Scientist: The target, a bacterial DUF4357 domain-containing protein, has a surface that mixes greasy side chains with polar and charged ones. How can a nanobody cover the first kind while giving the others hydrogen-bond partners?

The target sequence is MEEFLENIKLLVNALGFKIFEELRKDQTIEEQIKSTFYINAARGANAKGQMTNEGFVVLRNSEIASSPTNSFPQNLINLRQSLIDDDIISLINDKLIFKEDHLFFSPSAAAAVVMGRSANGLIEWKLNDGTILKSVESDN

The starting nanobody is QVQLVESGGGLVQPGGRLRLSCAASGFTHPPSIMQWYRQSPGTERELVAAINTKSGRTDYGDSVKGRFTISRDNAKTTVYLEMNSLKPEDTATYYCSAFNLFGLYWGRGTQVTVSS

Modelled complex:
């Protein structure tokens, strides 16, 4: 009697877990496809990005701030510089431009590189109507 | 103090050749991108050539592609612009630029005149 009930719990949990996993994947893919976020900020930052299951993608042709601020953390300075050194970001007509789509581990890392300063990506990335990424993330 | 000093400009006949040099000094953080720009009076500054000092990738403006070559020396302190098949339209002041962690730096320029 007790073993039968525990076996049922295991089956329900396994089926529930698989169903939830599939739903999450589909929703995240749909959100990535449907939504483009923007940063327009100082020193020439003019970028587009999309949220994904694996992080935040800054789209090709996005422009980043021409220089970091004095208080920009060294690890983010190094990340920004490595993207330039590897030709992921190129200098074209005095603008630093993403040559290809680039995946960041988080929207805050993406925003910091784009803006050349510490940044909260949940607030800085915005839809065309000004809705911040945090509000979109909360609805999910 | 960061300095970029261009040299090698001058007067040359159409179809001729020149080699420009840009000597870079005073960088505490080495430049990751070096470029040549040019400007004629009354016009906007135009990108001529670029080199990524880490990857070695080069890029050229459409008007000079196939005629000009950007390169660096082994010590990576001097950038060159090899200018072949020169045309009167190449007449301009040529500027070297360097980009590093702290921003974009400019030389004072060297004059190139292509004329009979």
């Amino acid at each position: 009697m007790e073993e039968f009930l525990e076996n049922i719990k295991l089956l329900v949990n396994a089926l529930g877990f698989k169903i939830f996993e599939e739903l999450r994947k589909d929703q995240t893919i749909e959100e990535q496809i449907k939504s483009t976020f923007y940063i327009n900020a100082a020193r020439g930052a003019n970028a587009k990005g999309q949220m994904t299951n694996e992080g935040f993608v800054v789209l090709r042709n996005s422009e980043i701030a021409s220089s970091p601020t004095n208080s920009f953390p060294q690890n983010l300075i190094n990340l920004r510089q490595s993207l330039i050194d590897d030709d992921i970001i190129s200098l074209i007509n005095d603008k630093l431009i993403f040559k290809e789509d680039h995946l960041f581990f988080s929207p805050s890392a993406a925003a910091a590189v784009v803006m050349g300063r510490s940044a909260n990506g949940l607030i800085e990335w915005k839809l065309n109507d000004g809705t911040i990424l945090k509000s979109v993330e909360s609805d999910n | 103090q960061v300095q970029l000093v261009e040299s090698g400009g001058g007067l040359v006949q159409p179809g001729g050749r020149l080699r420009l040099s840009c000597a870079a000094s005073g960088f505490t953080h080495p430049p990751s991108i070096m470029q040549w720009y040019r400007q004629s009076p009354g016009t906007e500054r135009e990108l001529v050539a670029a080199i990524n000092t880490k990857s070695g990738r080069t890029d050229y403006g459409d008007s000079v592609k196939g005629r000009f070559t950007i390169s660096r020396d082994n010590a990576k302190t001097t950038v060159y612009l090899e200018m072949n098949s020169l045309k009167p339209e190449d007449t301009a002041t040529y500027y070297c630029s360097a980009f590093n962690l702290f921003g974009l730096y400019w030389g004072r320029g060297t004059q190139v005149t292509v004329s009979s």

Colleague: Every structure and outcome here is computed, and none is measured. Numbering runs sequentially along each chain, without an antibody scheme. The starting design has no reliable pose, so its residues have no assignable contacts.

Scientist: What about the nanobody changes N52I in CDR2 and F99Y in CDR3?

Colleague: Predicted binding is weaker. The pose remains uncertain, so contacts offer no explanation.

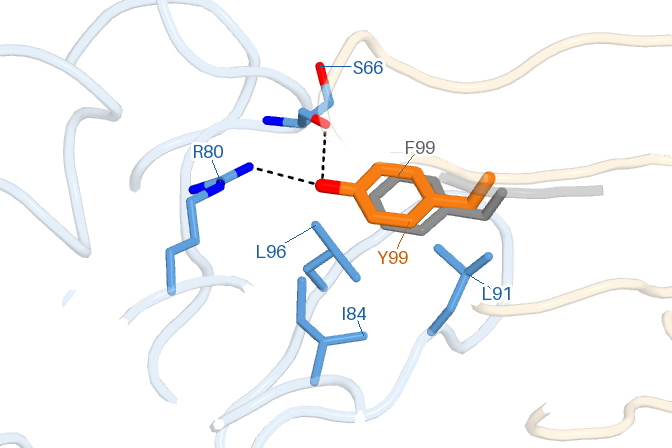
F99Y near target I84, L91 and L96, with the old side chain gray, the new one orange and target residues blue. Dashes in these pictures mark polar contacts in a single prediction; the discussion ignores those that don't recur across predictions.

Scientist: And L101A, shortening a CDR3 side chain?

Colleague: Alone, it is predicted to be deleterious, again without a dependable pose.

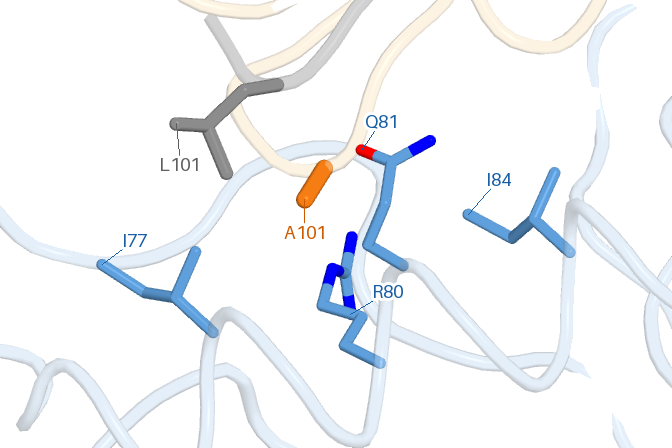
L101A with target I77, R80, Q81 and I84.

Scientist: S32K/F99V puts a charge in CDR1 and removes a ring from CDR3.

Colleague: That pair gives weaker predicted binding, and the nanobody's placement stays unresolved.

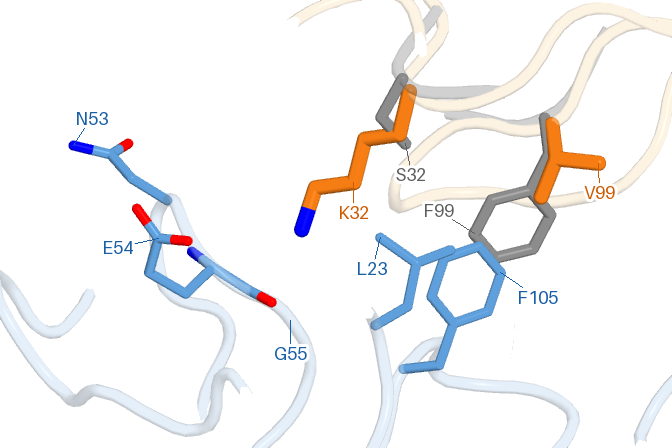
S32K/F99V with target L23, N53, E54 and F105, the old binder overlaid on the new pose.

Scientist: What if S32A simply removes the hydroxyl?

Colleague: The change is predicted to be deleterious, with no trustworthy contacts to say why.

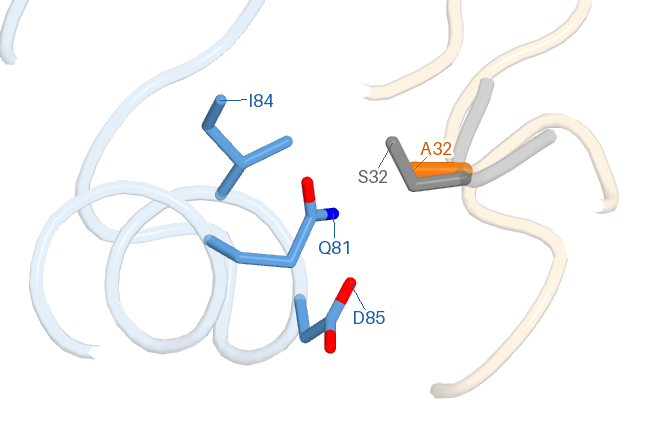
S32A with target Q81, I84 and D85.

Scientist: How does N52Q/N100G fare, lengthening one amide and removing another?

Colleague: Predicted binding weakens, and no pose settles.

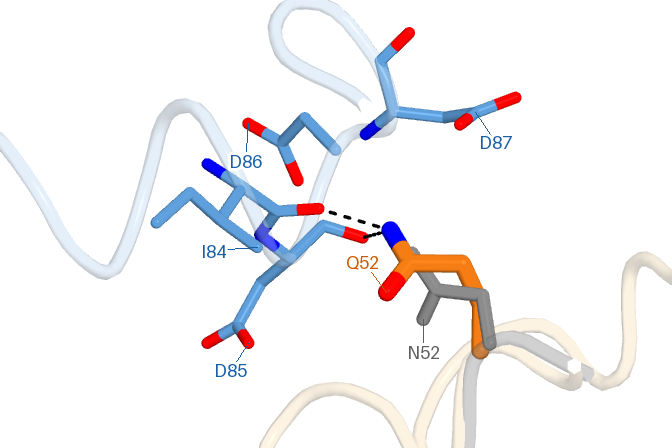
N52Q with target I84, D85, D86 and D87.

Scientist: And S32N/N100S, which keeps both positions polar?

Colleague: It is predicted to be deleterious, with the pose still in doubt. The starting sequence remains the working design.

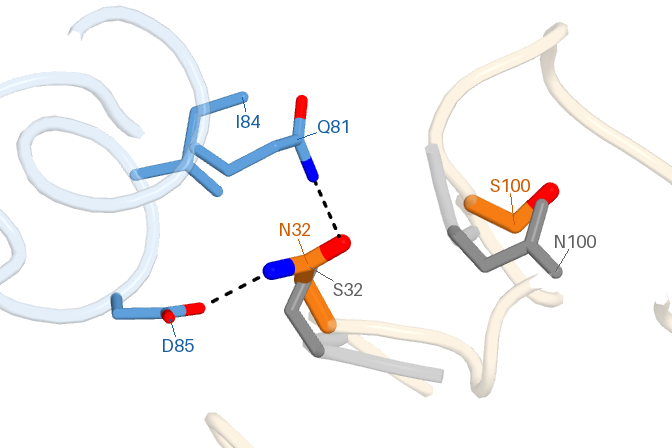
S32N/N100S with target Q81, I84 and D85.

Scientist: L101A/F102L/G103R rewrites three consecutive CDR3 residues.

Colleague: Predicted binding is stronger, and this becomes the working design. A credible pose emerges: A101 lies against target Q81 and hydrogen-bonds through its backbone to R80, L102 meets target P68, and R103 has no lasting partner. Since L101A alone is unfavorable, the gain seems to need one or both neighboring changes.

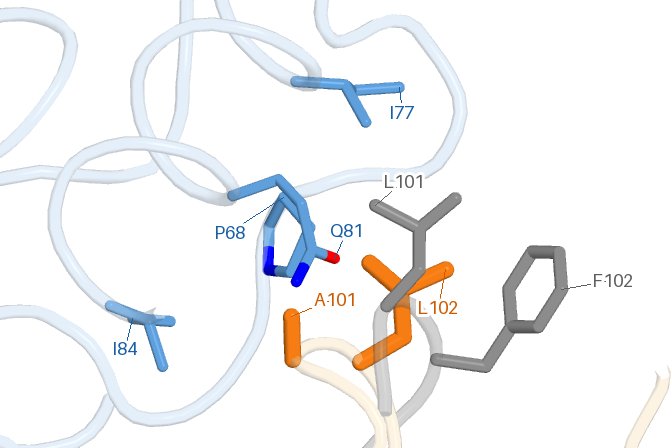
L101A/F102L with target P68, I77, Q81 and I84.

Scientist: What about H29L in CDR1, where the histidine makes no consistent contact?

Colleague: It is predicted to be beneficial and is kept. L29 only grazes target Q81. A nonpolar side chain may suit this edge, though so little contact explains little.

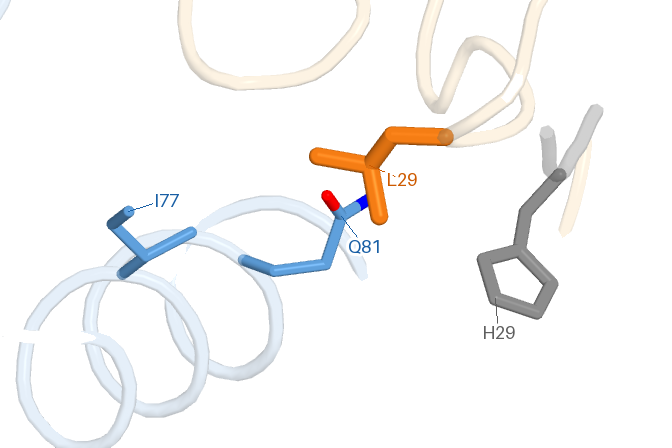
H29L with target I77 and Q81, the old binder overlaid on the new pose.

Scientist: L29T/L102Y replaces that leucine and the one now resting on target P68 and I77.

Colleague: Predicted binding is weaker. Y102 keeps both partners, but T29 loses touch with the target, F99 leaves target I84 and A101 leaves Q81. The extra bulk or polarity may unsettle the loops.

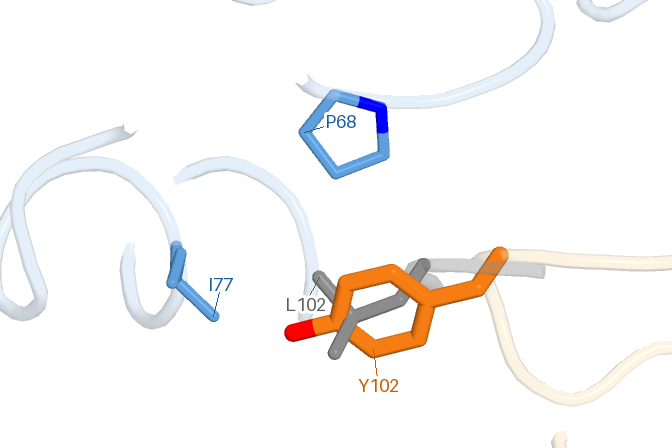
L102Y with target P68 and I77.

Scientist: And I33V/A101Y? I33 sits against target I84 and L91, while A101 touches R80 and Q81.

Colleague: Together they are predicted to be beneficial, and both carry forward. Y101 keeps the backbone bond to R80, spreads over Q81, I84 and D85, and hydrogen-bonds to D85. V33 has no steady contact, and S32 loses its bonds to target Q81 and D85. The tyrosine's reach may compensate, but the changes are not separated.

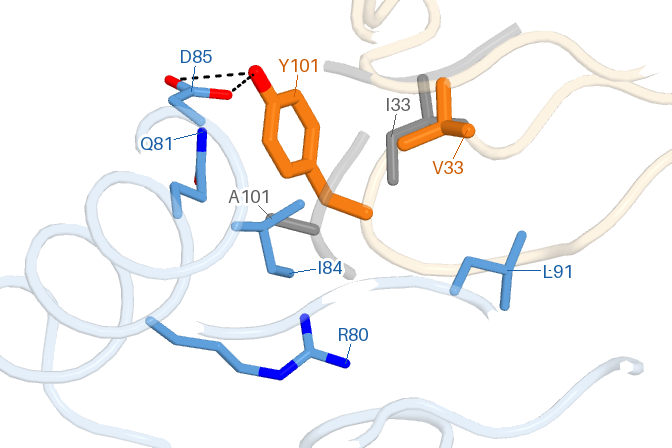
I33V/A101Y with target R80, Q81, I84, D85 and L91.

Scientist: K54A/F99Y/Y101A changes that tyrosine, along with K54, which leans on target D85, and F99, which covers L91 and L96.

Colleague: This variant has weaker predicted binding. Y99 adds contact with I84 and hydrogen bonds to R80 and the backbone of target S66, while A54 still touches D85. However, A101 lacks the bonds to R80 and D85, and framework Q35 loses its bond to the target's L91 backbone. Those losses may outweigh the additions.

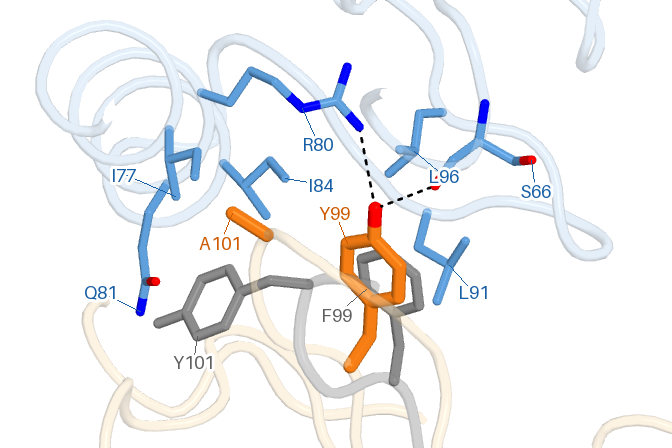
F99Y/Y101A with target S66, R80, Q81, I84, L91 and L96.

Scientist: What about K54A/Y101A/R103D? The same lysine and tyrosine touch D85, and R103 has no stable partner.

Colleague: It is predicted to be deleterious. A101 makes backbone bonds to R80 and Q81, but D103 only brushes target S66 and S67, and the Q35 bond disappears again. Both variants remove a positive charge beside acidic D85, which could be costly.

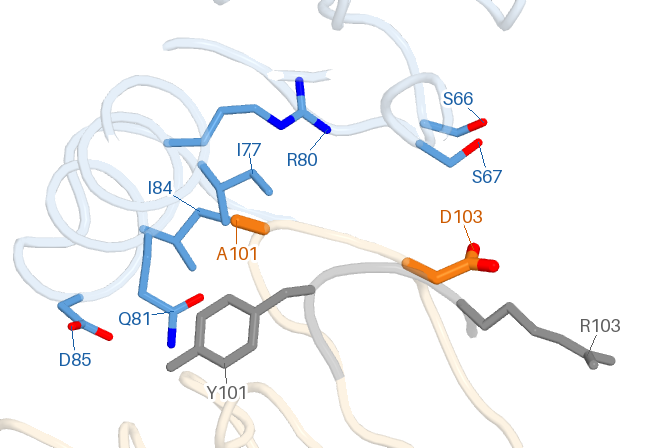
Y101A/R103D with target S66, S67, R80, Q81 and D85.

Scientist: Then F99Y/Y101A/R103D, from those same contacts: F99 on L91 and L96, Y101 along R80 to D85, and R103 free?

Colleague: Predicted binding strengthens, giving a new working design with a shifted pose. Y99 covers target I84, L91 and L96 and bonds to the L91 backbone, which Q35 releases. A101 makes backbone bonds to R80 and Q81, while P30 and S32 also bond to Q81. D103 has no steady partner. Keeping K54 may matter, although neither comparison isolates it.

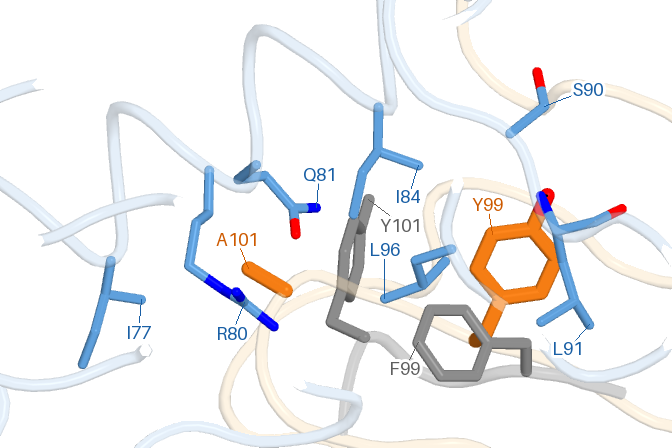
F99Y/Y101A with target R80, Q81, I84, L91 and L96.

Scientist: Consider P30Q/N52V/L104F. P30 bonds through its backbone to target Q81, N52 bonds to D87 and the D85 backbone, and L104 touches L91.

Colleague: Predicted binding is much weaker. Q30 and F104 preserve their predecessors' contacts, but V52 hardly reaches D85, and L102 leaves P68. Valine's side chain cannot hydrogen-bond, so losing the amide is a plausible cause.

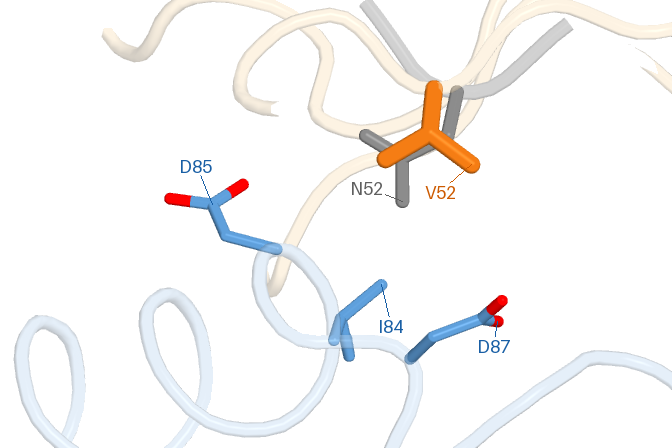
N52V with target I84, D85 and D87.

Scientist: And M34L/Y99F/A101L? M34 has no regular target contact, Y99 covers the hydrophobic patch and bonds to L91, and A101 holds R80 and Q81.

Colleague: The set is predicted to be strongly deleterious, and the pose becomes unreliable. The missing hydroxyl or a disturbed loop could contribute. Simple crowding at 101 is doubtful, since tyrosine fits there in an earlier pose.

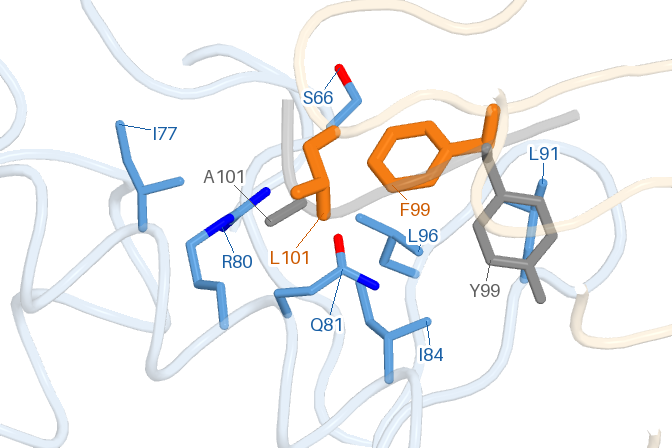
Y99F/A101L with target R80, Q81, I84, L91 and L96.

Scientist: P31L/T58I changes two residues that make no sustained contact with the target.

Colleague: Predicted binding is stronger, so both join the working design. Neither new residue engages the target. L29 gains target I77, and R57 meets D87 while nearing the like-charged target K99. L102 leaves P68, and S32 no longer presses against D85. The effect may be indirect, through loop shape.

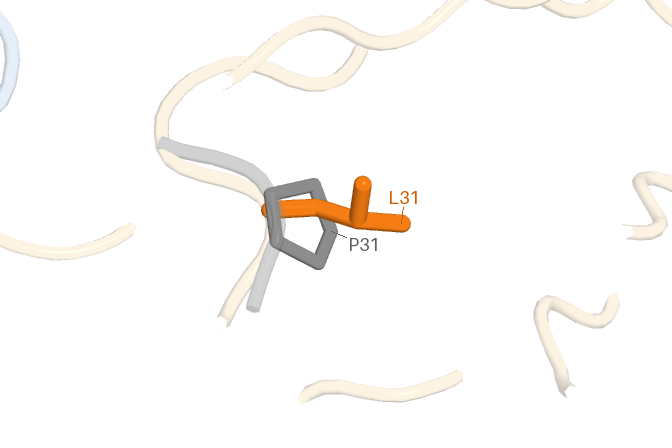
P31L, with no target residue close enough to be drawn.

Scientist: What about V33I, restoring isoleucine where valine just skims target I84?

Colleague: That single change makes predicted binding far weaker. I33 also only skims I84, so the contacts don't explain it. The extra carbon might disturb packing within the nanobody.

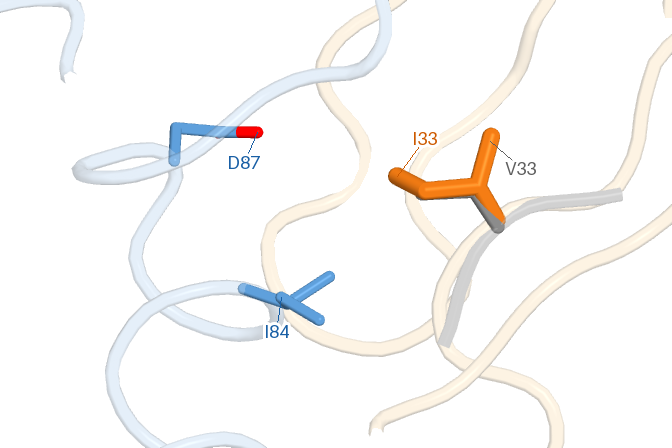
V33I with target I84 and D87.

Scientist: And S32Y/N52D/Y99L? S32 bonds to target Q81 and D85, N52 to D87 and the backbone of I84 and D85, and Y99 covers I84, L91 and L96.

Colleague: It is predicted to be highly deleterious, with no reliable pose left. Plausibly, Y32 is too large, D52 repels the target's aspartates, and L99 gives up both ring and hydroxyl, but their shares are unknown.

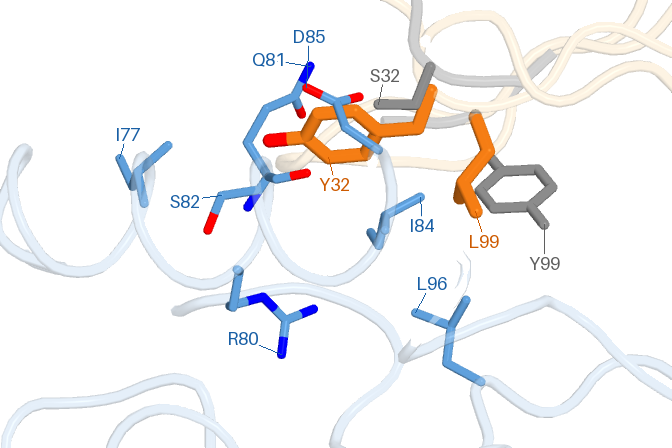
S32Y/Y99L with target R80, Q81, I84, D85 and L96, the variant overlaid on the earlier design's pose.

Scientist: Which design comes out best overall?

Colleague: The working design carrying H29L/P31L/I33V/T58I/F99Y/L101A/F102L/G103D. Its predicted binding is far stronger than the start's, and its modelled interface is confident.

Its sequence is QVQLVESGGGLVQPGGRLRLSCAASGFTLPLSVMQWYRQSPGTERELVAAINTKSGRIDYGDSVKGRFTISRDNAKTTVYLEMNSLKPEDTATYYCSAYNALDLYWGRGTQVTVSS

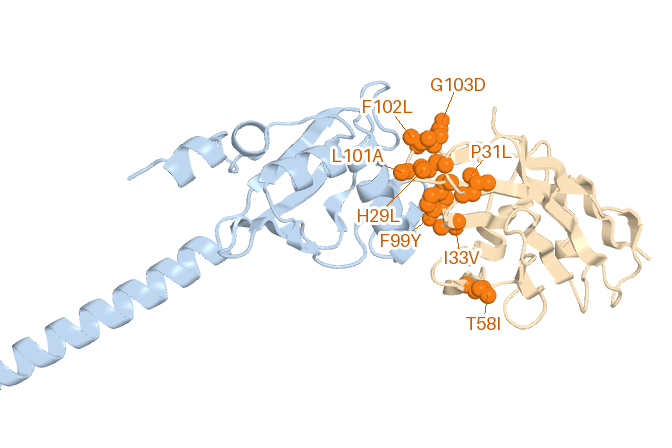
The final complex, with the target pale blue, the binder pale orange and side chains differing from the start as orange spheres.

Scientist: So what does this target want from a binder?

Colleague: The predictions favor nonpolar cover with hydrogen bonds alongside. Nanobody Y99 supplies both, spanning target I84, L91 and L96 and bonding to the L91 backbone. Leucines at 29 and 102 cover target I77, and L104 adds to L91. Along the target helix, A101 and P30 use their backbones to hold Q81, with A101 also holding R80, while the small S32 bridges Q81 and D85. The acidic D85 and D87 are met by hydrogen-bond donors at N52 and S55 and by positive K54 and R57.

The predictions argue against isoleucine in place of V33 and, less directly, against replacing S32 or N52 or trimming K54. Most of these preferences come from grouped changes, and they depend on context: F99Y and alanine at 101 appear in both weaker and stronger predicted binders, so each needs judging with its neighbors.